Student: The target is a type II bacterial toxin-antitoxin system ParE-like toxin domain-containing protein.

Its sequence: MSDYSIEIIHLIKNDLKKLKHQKEDAINQIISLENNPVKKSKSLSGILKGLRSFQFTLADGQYRAIFKILEDNKVYLLIIIGSRQNIYLEAKRRVKSLKKQVLI

The starting antibody Fv: VH: QVQLVQSGAEVKKPGSSVKVSCKASGGIRNIRPLNWVRQAPGQGLEWMGGIRFKSGYTNYAQKFQGRVTITADKSTSTAYMELSSLRSEDTAVYYCARLHNVFLLGFGDPDVWGQGTTVTVSS VL: QSVLTQPPSASGTPGQRVTISCSGSSSIFTFTSINWYQQLPGTAPKLLIYDEDDKPSGVPDRFSGSKSGTSASLAISGLQSEDEADYYCAAHDVFGKRYVFGGGIKLTVL

Here is the predicted structure of the unmutated complex.
Amino acid sequence: MSDYSIEIIHLIKNDLKKLKHQKEDAINQIISLENNPVKKSKSLSGILKGLRSFQFTLADGQYRAIFKILEDNKVYLLIIIGSRQNIYLEAKRRVKSLKKQVLI
Amino acid sequence: QVQLVQSGAEVKKPGSSVKVSCKASGGIRNIRPLNWVRQAPGQGLEWMGGIRFKSGYTNYAQKFQGRVTITADKSTSTAYMELSSLRSEDTAVYYCARLHNVFLLGFGDPDVWGQGTTVTVSS
Amino acid sequence: QSVLTQPPSASGTPGQRVTISCSGSSSIFTFTSINWYQQLPGTAPKLLIYDEDDKPSGVPDRFSGSKSGTSASLAISGLQSEDEADYYCAAHDVFGKRYVFGGGIKLTVL
């Protein structure tokens, strides 16, 4: 019931590279979303409506993973990982691109 | 370290079914999709479907929808692929594999393939 | 027709550099990773390149990958006789809910 499966878009590779030595810590925290991702996240609004935000902390600050729940609530698709300060402009850009191609 | 060990070769008649097993051993940090890929003699690789052990979530290639069933037994760390209504063109080597995604290799979990199971369908 | 398109064959001589191509749709090449597999005769496929240009440990330096536009390339420098194999590009097509392989390319080392 609470077990979800992670999926990612390719651009996540670049987001993870920016985390450098913190990459493994970030991956470990984001994988925890496989258990109860709805309870661990908040709904987003506006152009990001239908997406959710998971907040987590790395050694150098606050981060977010923005994702969409798919497949009758069995899959969560990671759209972007980034610092709290910098994530929303790029998230809007990625979501616009995905919607333009009718992928989400 | 994950290793995938498959059941032995099978010879089947047209119209029957085959069930191939794939046991995962070694450390499993997070259950990832286990995929089934087949290869007919002299042909390319063909993805059939996959399953996530933990959730039981499955997806299947459209070509095999309705004929393939993929299941898992978490207690034995074993996945199964059953293909029904066999035809001669189903003669192939069937592989189970844990295929790449960024969380596998960036996390130290390499791509892993089973040894393959030859299924021969002949009358 | 395969979602990922590869030429059917290629050849080279020992010591040469060969490049193997793979093409597909804009949506796959923008939003999914392109991986490369080597399959030696009589064996299971082996991951050579993941995410366009990264290598698993143990893959020789002479193998490299790249992606540009809707095309990906696998390059083999200093070609060796043991590189004679079938090579497949592949992608996890998240939006199509499938994993896809190209048709494969047989590399002959002369």

Tutor: All structures and binding outcomes here are computed predictions, with no experiment behind them.

Student: Numbering sequentially along the binder's heavy (HC) and light (LC) chains, say we put threonine in place of HC Tyr57 and serine in place of LC Val94. Gain, loss, or no real change?

Tutor: A large predicted loss. Tyr57 rests against target Val75, and Val94 against target Glu7. Both smaller, polar replacements only graze the target, so lost packing is the likely cause.

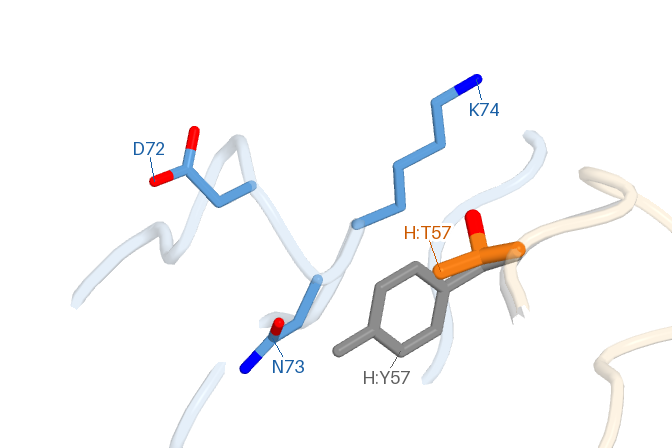
Threonine in place of HC Tyr57 near target Asp72, Asn73 and Lys74, with the old binder overlaid on the new pose (old side chain gray, new orange, target blue). These views use one predicted model apiece and draw its polar contacts as dashes; the text goes by what most predictions agree on, which may be fewer bonds.

Student: Would you expect glutamate in place of LC Phe31 and valine in place of LC Phe95 to help engagement?

Tutor: No, they should hinder it severely. Both rings lie against target Leu98 and Leu103, a greasy patch that probably suits neither a charge nor a short side chain. The variant cannot be placed reliably, so its contacts are unknown.

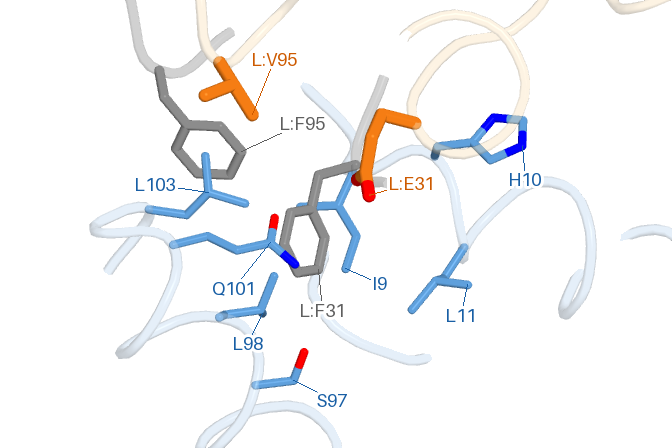
Glutamate and valine in place of LC Phe31 and Phe95, with target Ile9, Leu98 and Leu103.

Student: Do histidine in place of HC Arg52, leucine in place of LC Phe31 and glutamine in place of LC Ser33 favour or disfavour binding?

Tutor: Neither, by prediction. His52 trades a salt bridge with target Glu7 for a hydrogen bond. Leu31 still reaches target His10 and Leu103. Gln33 loses serine's hydrogen bond to His10, but LC Thr30 gains a backbone one, perhaps compensating. We keep the starting design.

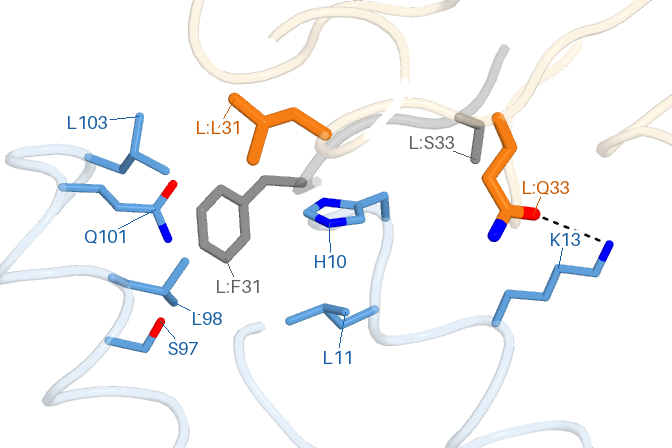
Leucine and glutamine in place of LC Phe31 and Ser33, with target His10, Lys13 and Leu103.

Student: Is the binder worse with phenylalanine in place of HC Arg29 and threonine in place of LC Phe95?

Tutor: Yes, it is predicted to bind far worse. Position 29 has no stable contact either way, which points toward position 95. There, threonine gives up the ring's packing against target Ile9, Leu77, Leu98 and Leu103.

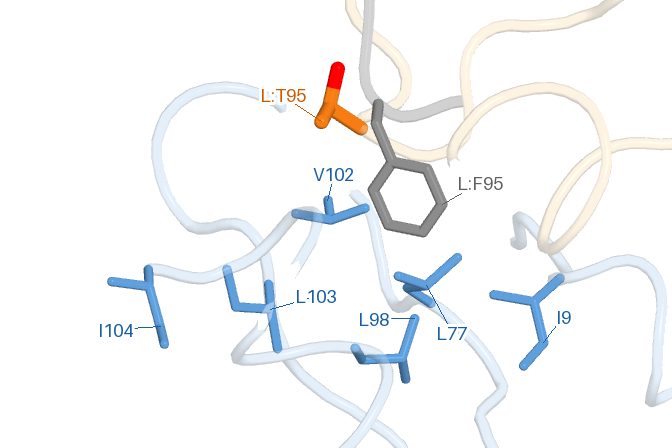
Threonine in place of LC Phe95, with target Ile9, Leu77, Leu98 and Leu103.

Student: Say we put tyrosine in place of LC Phe31 and glycine in place of LC Ser33. Gain, loss, or neither?

Tutor: A predicted gain, and this becomes the working design. Tyr31 keeps the hydrophobic packing and adds hydrogen bonds to target Ser97 and Gln101, so its hydroxyl seems to suit the patch's polar rim. Gly33 makes a backbone hydrogen bond with target His10, while LC Asp51 and Glu52 settle against that histidine. Either change could be responsible.

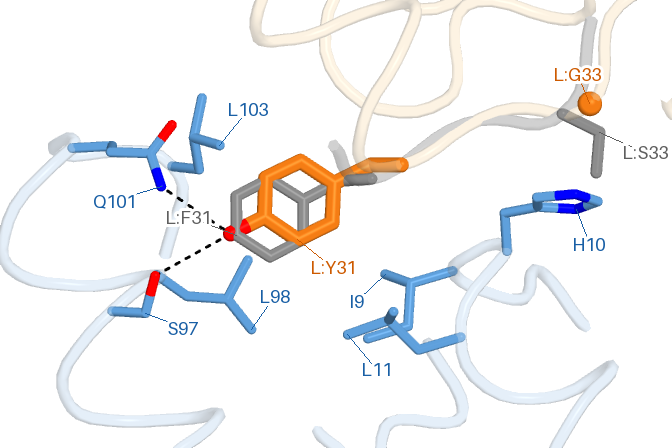
Tyrosine and glycine in place of LC Phe31 and Ser33, with target His10, Ser97 and Gln101.

Student: Should tyrosine in place of HC Arg52, tyrosine in place of LC Thr32 and proline in place of LC Val94 help engagement?

Tutor: Yes, they are expected to help, and all three join the working design. Tyr52 stays against target Ser5 and Glu7, with a hydrogen bond replacing the salt bridge. Pro94 nestles against target Glu7, Ile8, Ile9 and Leu77, a surface valine only skims, and its rigidity may steady the loop. Position 32 merely brushes target His10 before and after.

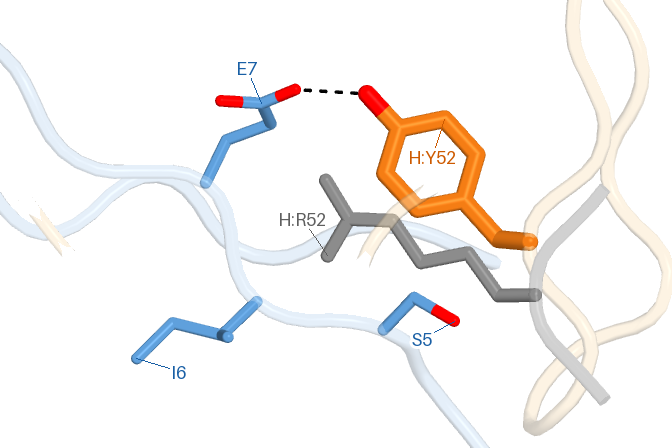
Tyrosine in place of HC Arg52, with target Ser5, Ile6 and Glu7.

Student: Comment on whether arginine in place of HC Leu105 and leucine in place of HC Gly106 favour or disfavour binding.

Tutor: They favour predicted binding, and both are carried forward. Glycine hardly reaches the target, whereas Leu106 fits against target Leu16, Lys23 and Ile27, plausibly burying nonpolar surface. Arg105 replaces a glancing contact with a positive charge near target Lys13, normally unfavourable, and that lysine switches its salt bridge from LC Asp53 to LC Glu52. Arginine's own contribution is unclear.

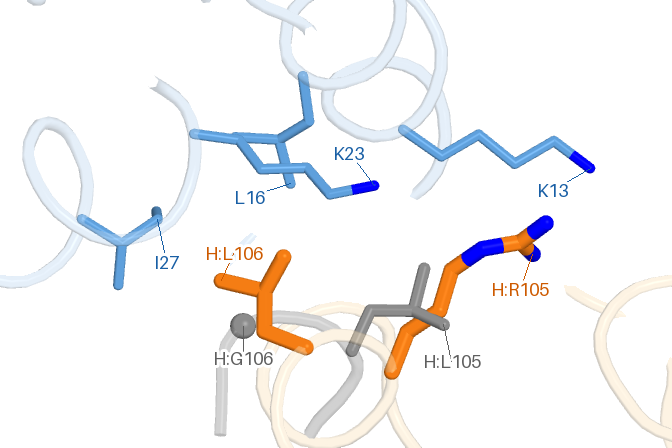
Arginine and leucine in place of HC Leu105 and Gly106, with target Lys13, Leu16, Lys23 and Ile27.

Student: With tyrosine in place of HC Arg32 and threonine in place of HC Ser55, is it worse than the working design?

Tutor: Yes, modelled binding is worse. Arg32's salt bridge to target Glu34 disappears, and tyrosine finds no lasting partner. Thr55 keeps a hydrogen bond to target Ser5 but loses the backbone one, along with the contact to target Lys74.

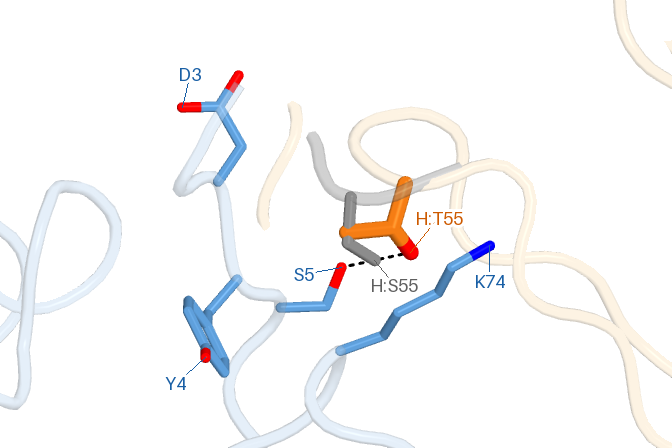
Threonine in place of HC Ser55, with target Tyr4, Ser5 and Lys74.

Student: Suppose we pair threonine in place of HC Ser55 with isoleucine in place of HC Tyr57. Gain, loss, or little difference?

Tutor: A large computed loss. Thr55 again lacks the backbone hydrogen bond. Tyr57 spans target Asp72, Lys74 and Val75, while isoleucine reaches only Lys74, suggesting that a broad ring covers this surface better.

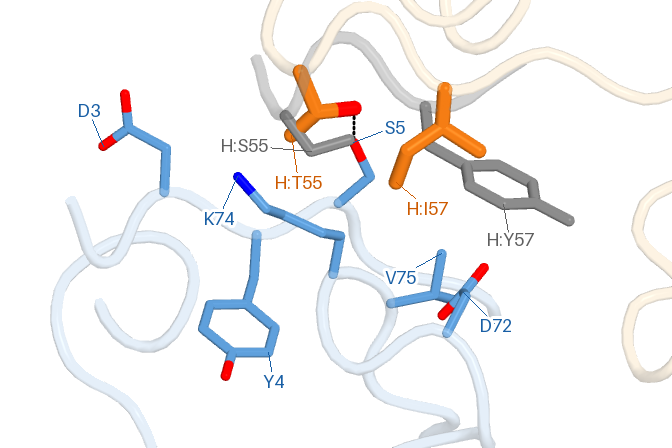
Threonine and isoleucine in place of HC Ser55 and Tyr57, with target Ser5, Asp72, Lys74 and Val75.

Student: Would isoleucine in place of HC Arg32 and leucine in place of LC Asp51 help?

Tutor: No, they are predicted to hinder engagement. Leu51 stays against target His10 and adds contacts with target Lys13, but uncharged Ile32 cannot bridge to target Glu34. That loss may outweigh the additions.

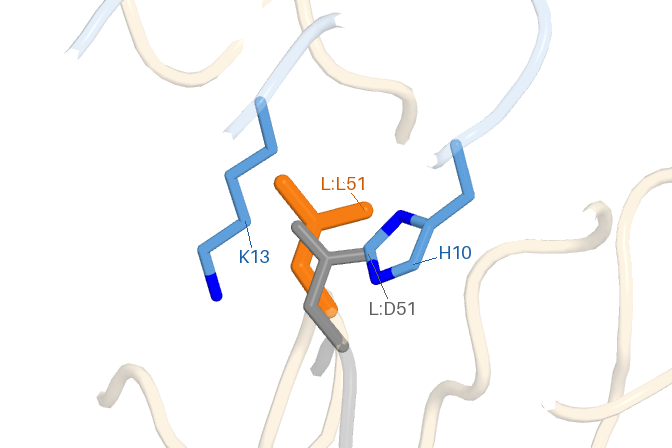
Leucine in place of LC Asp51, with target His10 and Lys13.

Student: Do leucine in place of LC Phe95 and alanine in place of LC Lys97 favour or disfavour binding?

Tutor: They strongly disfavour it in the prediction. Leucine is hydrophobic too, yet no longer reaches target Ile9 or Leu98. Alanine forfeits lysine's salt bridge to target Asp72 and its packing against target Leu70 and Val75. Both losses could matter.

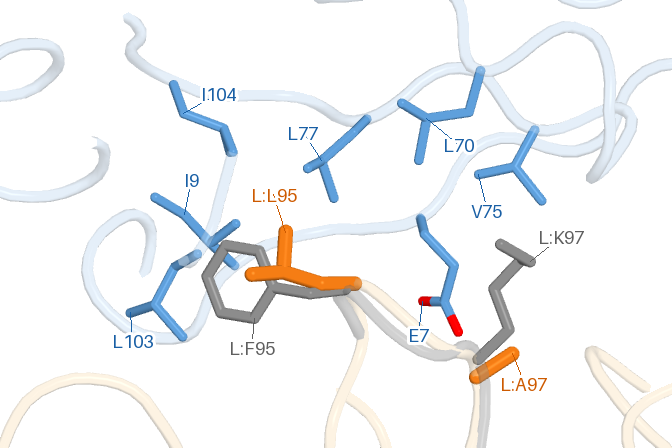
Leucine and alanine in place of LC Phe95 and Lys97, with target Ile9, Leu70, Val75 and Leu77.

Student: Is binding worse with tyrosine in place of HC Arg32 and lysine in place of HC Tyr57?

Tutor: Yes, far worse as modelled. No trustworthy pose emerges, so I can only infer that removing both the bridge to target Glu34 and the ring beside target Lys74 is costly.

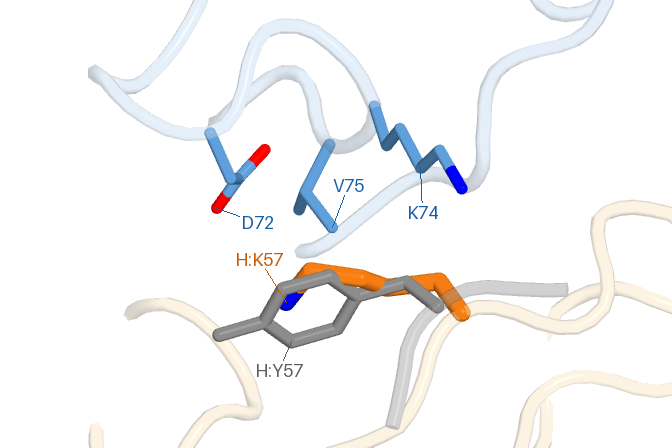
Lysine in place of HC Tyr57, overlaid on the earlier design's pose, with target Asp72, Lys74 and Val75.

Student: Say we put asparagine in place of HC Arg32 and histidine in place of HC Lys54. Gain, loss, or no real change?

Tutor: A large loss is expected. Arg32 and Lys54 both meet target Glu34, and neither replacement does, although His54 still touches target Asp3. This acidic area probably prefers long, positively charged partners.

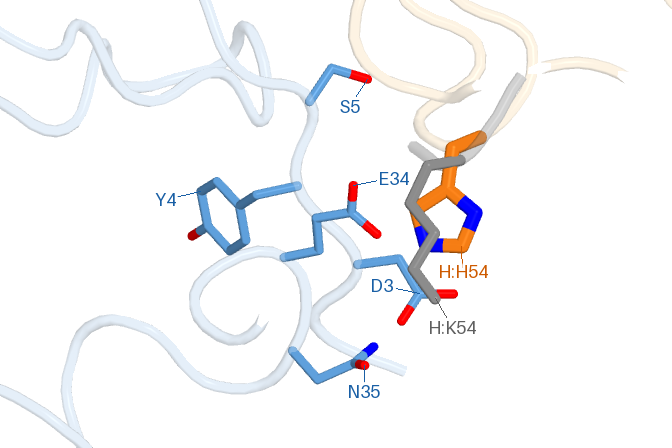
Histidine in place of HC Lys54, with target Asp3 and Glu34.

Student: Would you expect valine in place of HC Tyr57 and glutamate in place of HC Leu106 to help?

Tutor: No, predicted engagement weakens. Valine holds target Lys74 and Val75 but loses Asp72. Glu106 keeps target Ile27 but loses Leu16 and Lys23, and its charge probably fits poorly on this largely nonpolar surface.

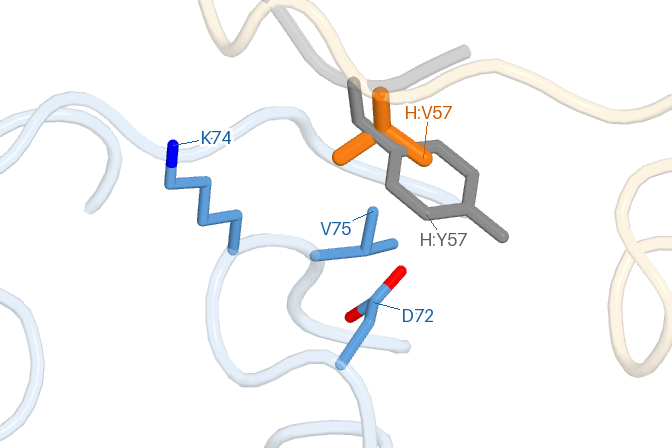
Valine in place of HC Tyr57, with target Asp72, Lys74 and Val75.

Student: Do asparagine in place of LC Asp51 and tyrosine in place of LC Phe95 favour or disfavour binding?

Tutor: They heavily disfavour computed binding. Asn51 adds contacts with target Lys13, but Tyr95 loses target Ile9 and Leu98 while hydrogen bonding to target Leu103's backbone. The pose shifts, and HC Lys54 and Ser55 shed contacts. The hydroxyl may be hard to accommodate here.

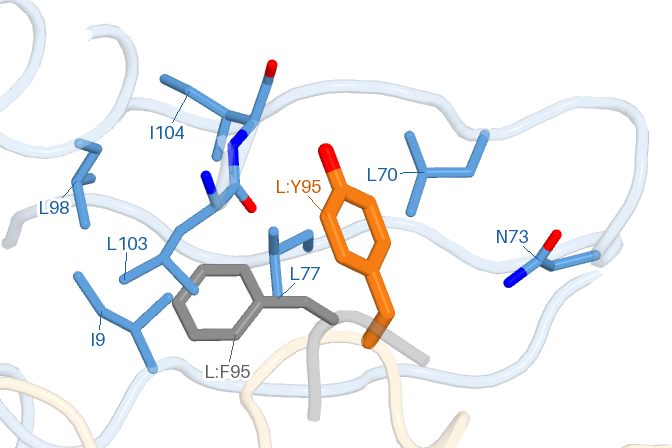
Tyrosine in place of LC Phe95, with target Ile9, Leu77, Leu98 and Leu103.

Student: Which design is best overall?

Tutor: The working design from round seven, predicted to bind far better than the start. It carries HC Tyr52, Arg105 and Leu106, with LC Tyr31, Tyr32, Gly33 and Pro94.

Its sequence: VH: QVQLVQSGAEVKKPGSSVKVSCKASGGIRNIRPLNWVRQAPGQGLEWMGGIYFKSGYTNYAQKFQGRVTITADKSTSTAYMELSSLRSEDTAVYYCARLHNVFLRLFGDPDVWGQGTTVTVSS VL: QSVLTQPPSASGTPGQRVTISCSGSSSIFTYYGINWYQQLPGTAPKLLIYDEDDKPSGVPDRFSGSKSGTSASLAISGLQSEDEADYYCAAHDPFGKRYVFGGGIKLTVL

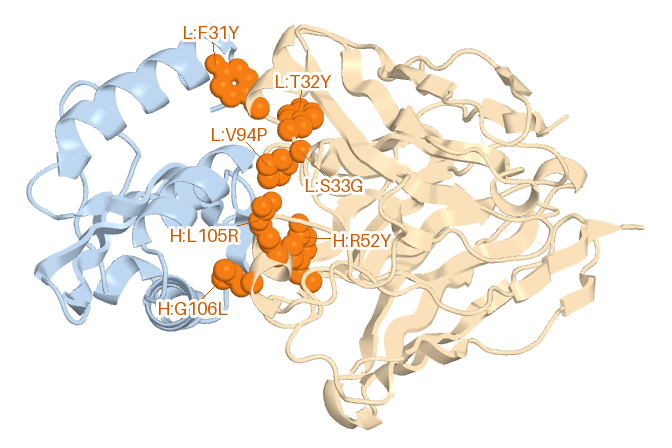
The final complex, with the target pale blue, the binder pale orange and the changed side chains as orange spheres.

Student: What does this target want from a binder?

Tutor: The predictions favour hydrophobic cover with polar partners around it, though every round combines changes, so individual roles are inferred. Phenylalanine at LC 95 suits target Ile9, Leu77, Leu98 and Leu103, flanked by proline at LC 94 and tyrosine at LC 31, which bonds to target Ser97. Leucine at HC 106 covers target Leu16 and Ile27. HC Val102 and Phe103, never varied, cover target Ile8.

Around these, the predictions favour tyrosine at HC 57, a small serine at HC 55 beside target Ser5, and a hydrogen bond donor at HC 52 for target Glu7. They also favour positive charges at HC 32 and 54 for target Glu34, and at LC 97 for target Asp72.

They argue against removing those charges, replacing the ring at HC 57, or putting glutamate on the hydrophobic patches. Above all, they favour leaving LC Phe95 alone: every design that replaces it, even with leucine or tyrosine, is predicted to bind far worse.